User: The target is the alphaproteobacterial protein-export protein SecB: MSDPIPGQFPGNGQPPEAAPGAAQGQQLIINAQYIKDLSFENPRAPQSLMQQAAPPSVEINIDVKAQSIGPDAYEVVLTLKASANVQNETLFLVELSYGAIATVRNVPPQLMPQVVLVETPRLMFPFARNIIAETTRDGGFPPLMINPVDFAELLRRNQAAGGADTIPSADTV

The starting design is a 73-residue minibinder: NDEDEEFIARRGGIRFRIRRLSDSNDDRLFRRHKEEARDIFSRPLDDFELAERLFEFMREFRDDGFRAEISIR

How does it sit?

Model: The binder's third strand pairs with a target strand, with backbone hydrogen bonds from Ile70 to the target's Ala66 and from Ile72 to its Val64. The binder's second helix lies against the target's helices, with Phe48 near Leu155 and Phe55 near Pro113. Every structure and outcome here comes from computational prediction, with no lab measurement.

User: Call the best design so far the parent. Its Arg67, on the third strand, only grazes the target's Gln67. Does p.Arg67Tyr compromise binding?

Model: No, it is predicted to match the parent. Tyrosine rests against the target's Gln67, apparently adding little, so the parent stays.

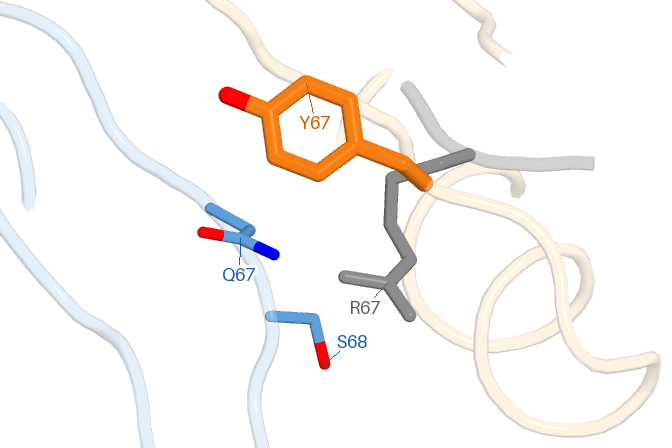
Binder mutation p.Arg67Tyr near the target's Gln67 and Ser68, with the old side chain gray, the new one orange and target residues blue. Each close-up shows one of several predicted models, with close polar atoms joined by dashes; some don't hold up in repeat predictions, and the text doesn't count them.

User: Arg11, on the first strand, touches the target's Gly162, and Ser71, on the third, its Lys65. Should I prioritize p.Arg11His + p.Ser71Arg?

Model: There is no particular reason to, as predicted binding is about unchanged. His11 meets the target's Ala164, and Arg71 adds a salt bridge to its Asp63. Water may compete with that charge pair, limiting its value.

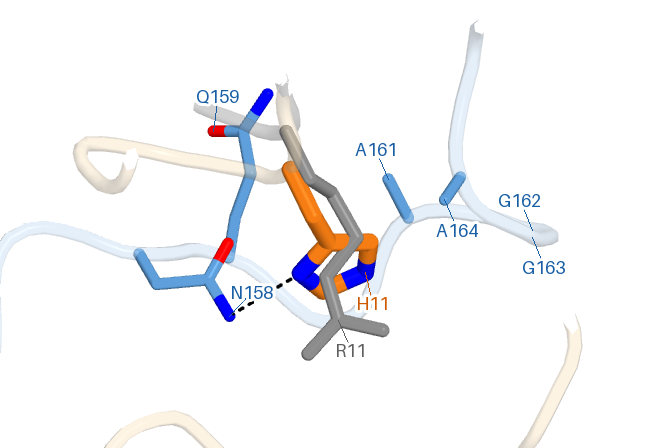
p.Arg11His beside the target's stretch from Asn158 to Ala164.

User: Ile70 packs against the target's Ala66 and Leu117. If the parent acquires p.Ile70Leu, which way would binding move?

Model: Probably nowhere; the prediction stays flat. Leucine gives up packing with the target's Ala66 but keeps the backbone bond and the Leu117 contact, which may matter more.

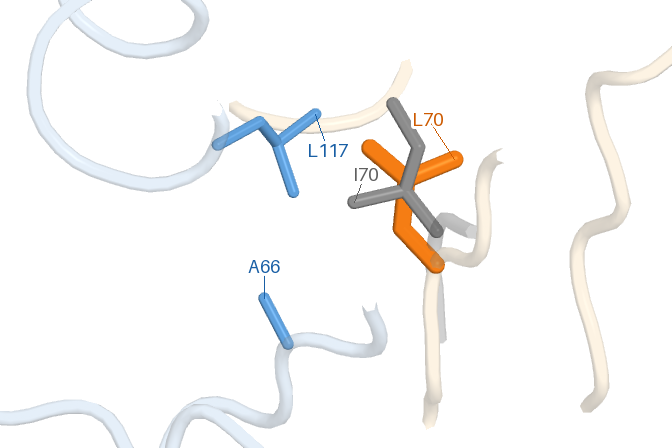
p.Ile70Leu with the target's Ala66 and Leu117.

User: Phe55 touches the target's Ala66, Tyr74, Met112, Pro113, Val116 and Leu117. Does p.Phe55Leu strengthen or weaken the complex?

Model: It strengthens the modelled complex and becomes the parent. Leucine keeps only the target's Met112, Pro113 and Val116, and the binder's Glu56 leaves the target's Pro109. A smaller, still hydrophobic side chain may let the helix seat more comfortably, even though it touches less.

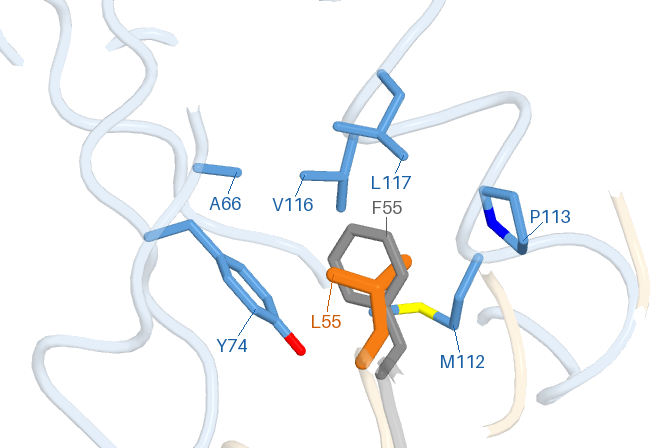
p.Phe55Leu among the target's Tyr74, Met112, Pro113, Val116 and Leu117.

User: Phe48 now lies against the target's Leu155 and Arg156, and Leu55 against its Met112, Pro113 and Val116. Is p.Phe48Ala + p.Leu55Val likely to be harmful?

Model: Yes, predicted binding falls, so Phe48 and Leu55 stay. Ala48 only brushes the target's Pro113, and Val55 retains just that proline, though the binder's Met58 gains the target's Ala66. The helix probably loses too much packing, but neither mutation can be singled out.

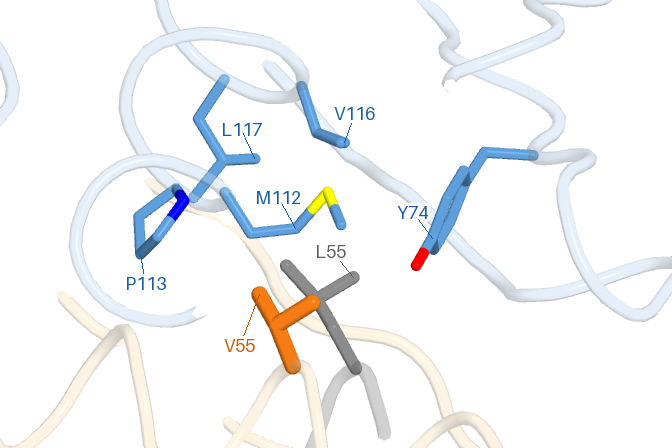
p.Leu55Val near the target's Met112, Pro113 and Val116.

User: Asp47, on the second helix, touches the target's Arg156 and Asn158, while Ser71 skims its Asp63 to Lys65. Is p.Asp47Leu + p.Ser71Gln a stronger or weaker binder?

Model: Weaker, by prediction, and it is dropped. Leu47 keeps only the target's Asn158, Gln71 meets its Lys65, and the binder's Arg62 picks up its Ser68 and Ile69. Leucine may be ill suited to polar surroundings, though the glutamine could contribute too.

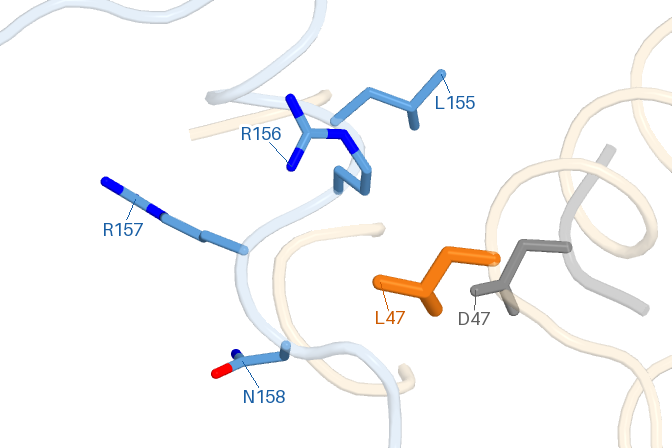
p.Asp47Leu beside the target's Leu155, Arg156, Arg157 and Asn158.

User: Asp47 still touches the target's Arg156 and Asn158, and Ile72 packs against its Val64, Leu117, Leu154 and Leu155. Does p.Asp47Asn + p.Ile72Val compromise binding?

Model: No, it is a predicted improvement, and both mutations enter the parent. Asn47 hydrogen-bonds to the backbone of the target's Leu155 and Arg157 and touches its Gln159. Val72 sheds its packing with the target's Val64 but keeps the backbone bond and the leucines. Unlike aspartate, asparagine can donate hydrogen bonds to backbone carbonyls, which could explain the gain, but valine's share is unknown.

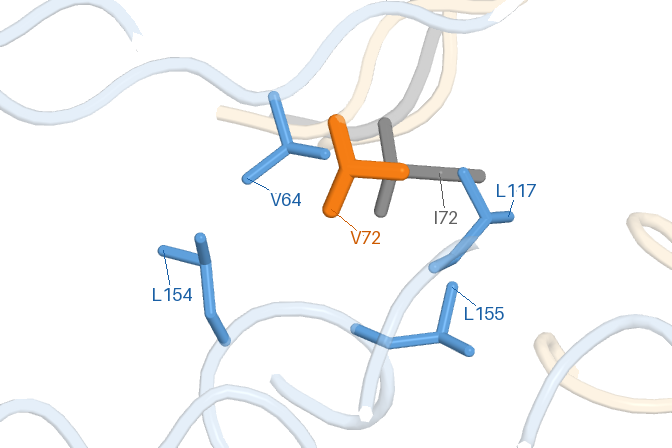
p.Ile72Val with the target's Val64, Leu117, Leu154 and Leu155.

User: Ile14, on the second strand, touches the target's Leu155, and Leu55 its Met112, Pro113 and Val116. Should I prioritize p.Ile14Glu + p.Leu55Phe?

Model: No, deprioritize it; predicted binding falls sharply. Glu14 finds no lasting partner. Phe55 regains its broad contacts, but Phe48 loses the target's Val118 and Val72 its Leu117. Phenylalanine already fared worse than leucine at 55, and putting a charge in place of a hydrophobic contact plausibly adds to the cost.

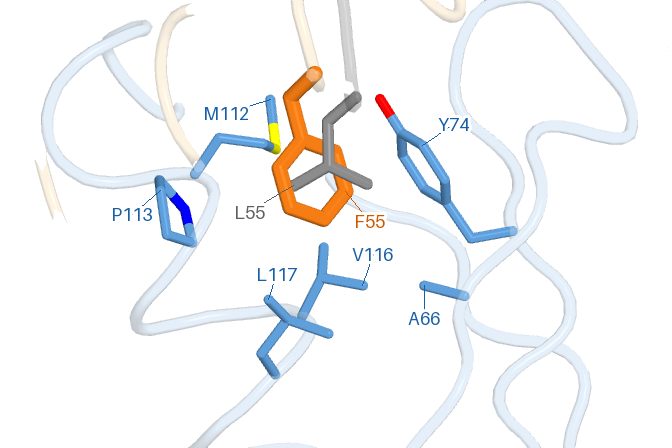
p.Leu55Phe among the target's Ala66, Tyr74, Met112, Pro113, Val116 and Leu117.

User: Gly12, in a binder loop, hardly reaches the target's Asn158. Where would binding go with p.Gly12Asn?

Model: It is expected to stay level. Asparagine touches the target's Gln159, seemingly too peripheral a contact to matter, and Gly12 remains.

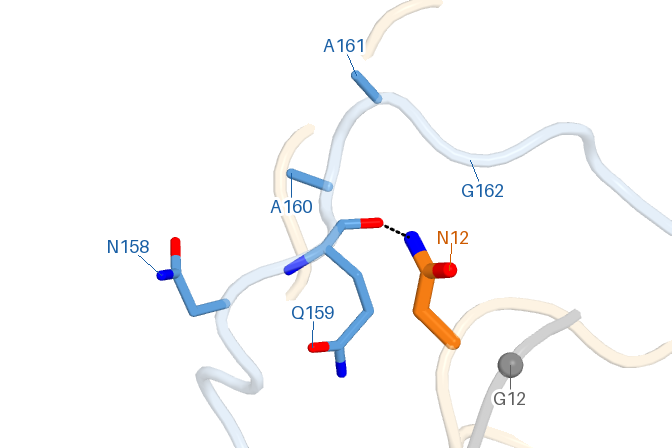
p.Gly12Asn near the target's Asn158 to Gly162.

User: Arg59, on the second helix, hydrogen-bonds to the backbone of the target's Pro71. Does p.Arg59Glu strengthen or weaken the complex?

Model: Neither, in the prediction. Glutamate bonds to the target's Tyr74 instead, so one polar link may simply replace another despite the reversed charge.

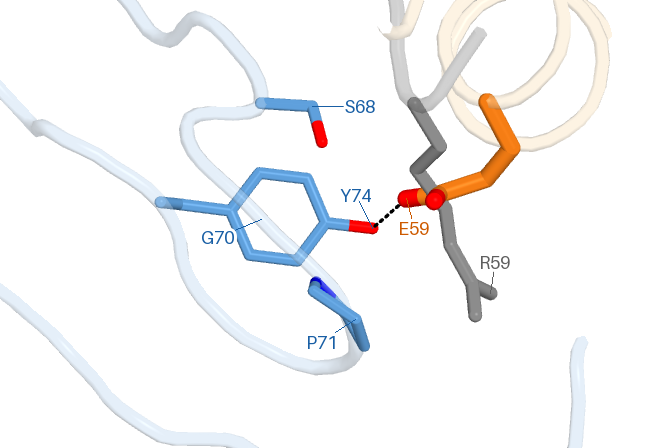
p.Arg59Glu with the target's Ser68, Gly70, Pro71 and Tyr74.

User: Arg10, on the first strand, has no consistent target contact in this parent. Is p.Arg10Glu likely to hurt?

Model: No, it is predicted to be neutral. Glutamate has no consistent partner either, which probably explains why the charge makes little difference.

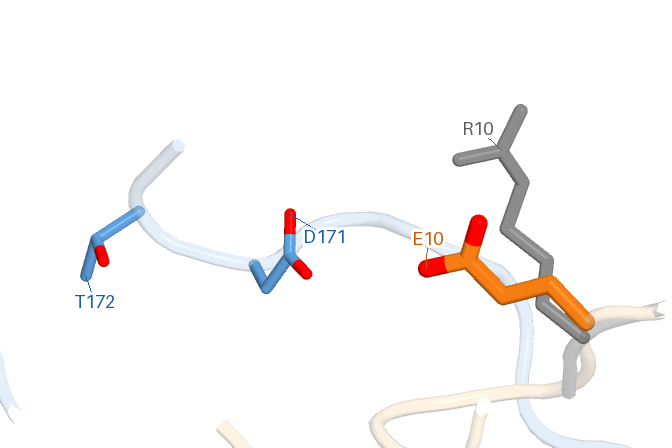
p.Arg10Glu with the target's Asp171 and Thr172.

User: Phe48 now contacts the target's Gln114, Val118, Ala152, Leu155 and Arg156, while Ser71 just skims the target strand. Is p.Phe48Glu + p.Ser71Thr stronger or weaker?

Model: It is modelled about on par with the parent, which stays. Glu48 hydrogen-bonds to the target's Gln114 and still lies against its Leu155 and Arg156, while Thr71 touches its Asp63 and Lys65. The binder's Gly13 gains a backbone bond to the target's Asn158, and Ile14 loses Leu155. New polar links may offset the lost ring.

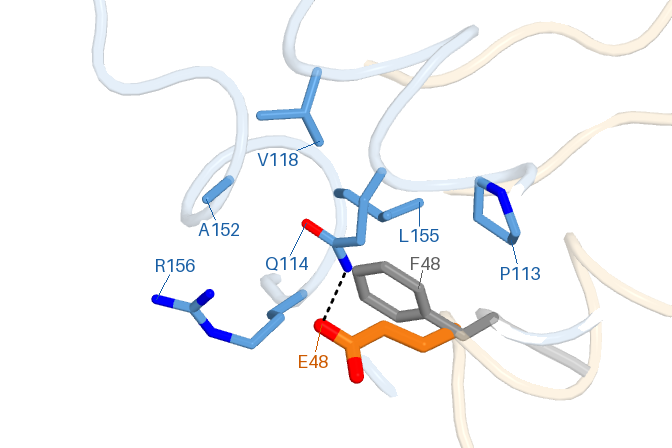
p.Phe48Glu among the target's Gln114, Val118, Ala152, Leu155 and Arg156.

User: With Ser71 making so little contact, does p.Ser71Thr alone compromise binding?

Model: No, it matches the parent in the prediction. Threonine again touches the target's Asp63 and Lys65, to no evident benefit. That suggests the glutamate at 48 is roughly neutral too.

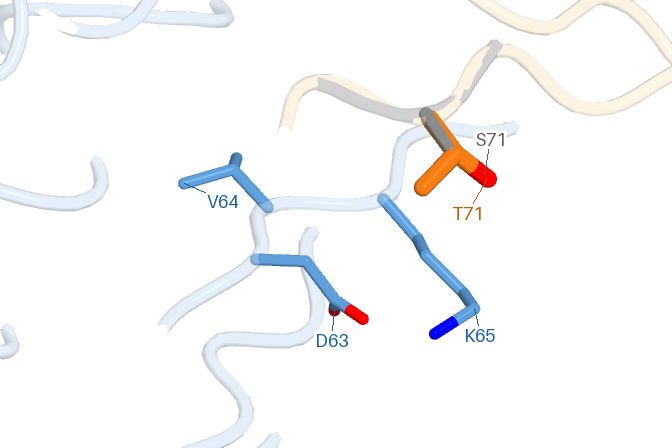
p.Ser71Thr beside the target's Asp63, Val64 and Lys65.

User: Ala68, on the third strand, grazes the target's Ala66 and Gln67, much as Ser71 grazes its Lys65. Should I prioritize p.Ala68Ile + p.Ser71Thr?

Model: Not especially; computed binding holds steady. Ile68 engages no more than alanine does, so its bulk seems to go unused. Thr71 makes the same contacts as before, and the binder's Met58 gains the target's Tyr74.

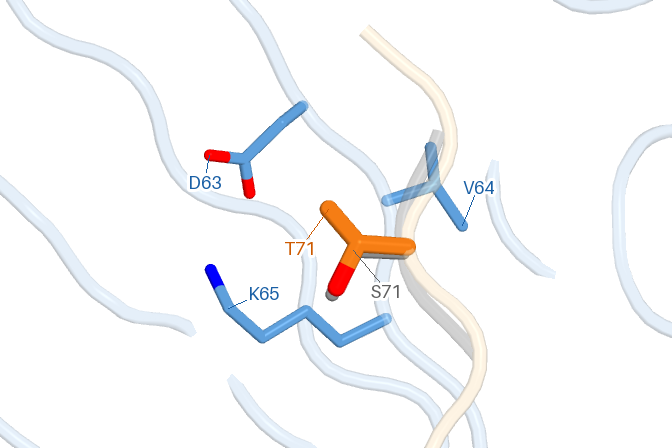
p.Ser71Thr with the target's Asp63, Val64 and Lys65.

User: Ile70 still packs against the target's Ala66 and Leu117, and Ser71 still skims its strand. Which way would p.Ile70Leu + p.Ser71Thr move binding?

Model: Most likely neither way, according to the prediction. Leu70 keeps the backbone bond and the target's Leu117, Thr71 touches its Asp63 and Lys65, and Met58 again reaches its Tyr74. The strand pairing seems to tolerate both.

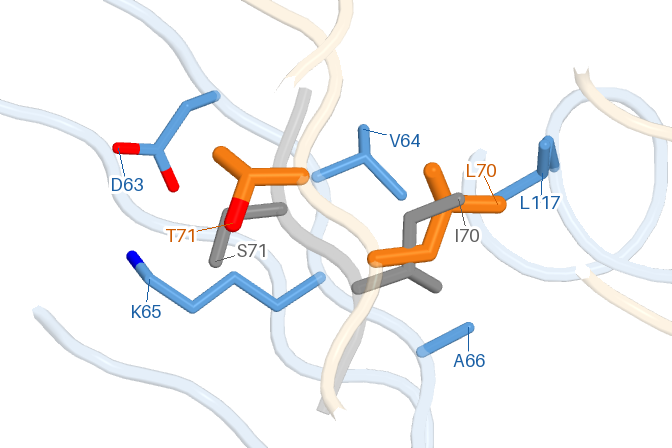
p.Ile70Leu + p.Ser71Thr with the target's Asp63 to Ala66 and Leu117.

User: Does p.Ile70Leu alone, replacing that same packing against the target's Ala66 and Leu117, strengthen or weaken this parent's complex?

Model: It is predicted to do neither. Leucine keeps only the backbone bond to the target's Ala66, and Phe48 loses the target's Val118. The level result suggests that backbone pairing matters more at 70 than exact side-chain fit.

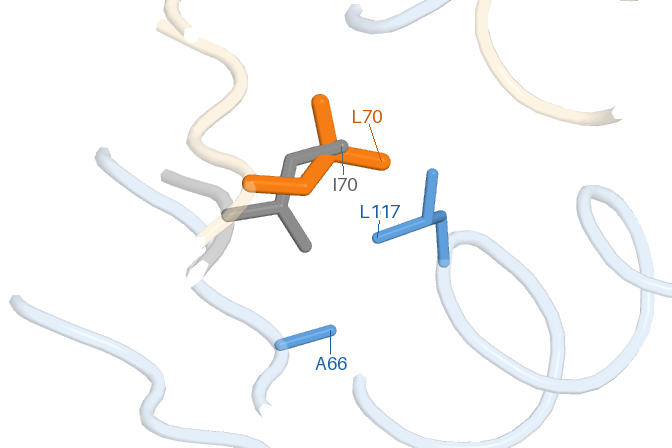
p.Ile70Leu next to the target's Ala66 and Leu117.

User: Which design is best overall?

Model: The one carrying p.Asp47Asn + p.Phe55Leu + p.Ile72Val, which is predicted to bind far better than the start, with a confidently modelled interface: NDEDEEFIARRGGIRFRIRRLSDSNDDRLFRRHKEEARDIFSRPLDNFELAERLLEFMREFRDDGFRAEISVR

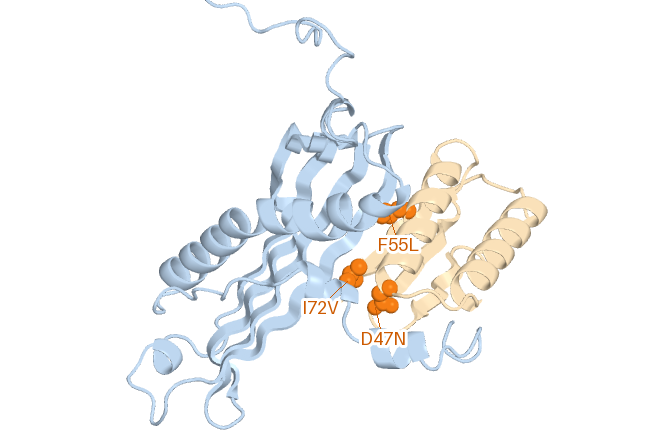
The final complex, with the target pale blue, the binder pale orange and the side chains that differ from the start as orange spheres.

User: What does this target want from a binder?

Model: The predictions favor a paired strand beside a well-seated helix. On the strand, binder positions 70 and 72 hold the backbone bonds to the target's Ala66 and Val64. Isoleucine or leucine serves at 70, and the best design has valine at 72, against the target's Leu117, Leu154 and Leu155.

On the helix, the clearest preference is leucine over phenylalanine at 55, facing the target's Met112, Pro113 and Val116. Asparagine at 47, bonding to target backbone, is favored together with Val72. Position 48 accepts phenylalanine or glutamate, both long enough to reach the target's Leu155 and Arg156. Ile14, also against that leucine, is prudent to keep.

The predictions argue against shrinking 48 and 55 together, pairing Leu47 with Gln71, and especially combining Glu14 with Phe55. The substitutions at binder positions 10, 11, 12, 59, 67, 68 and 71 bring no predicted gain, even when they add a contact.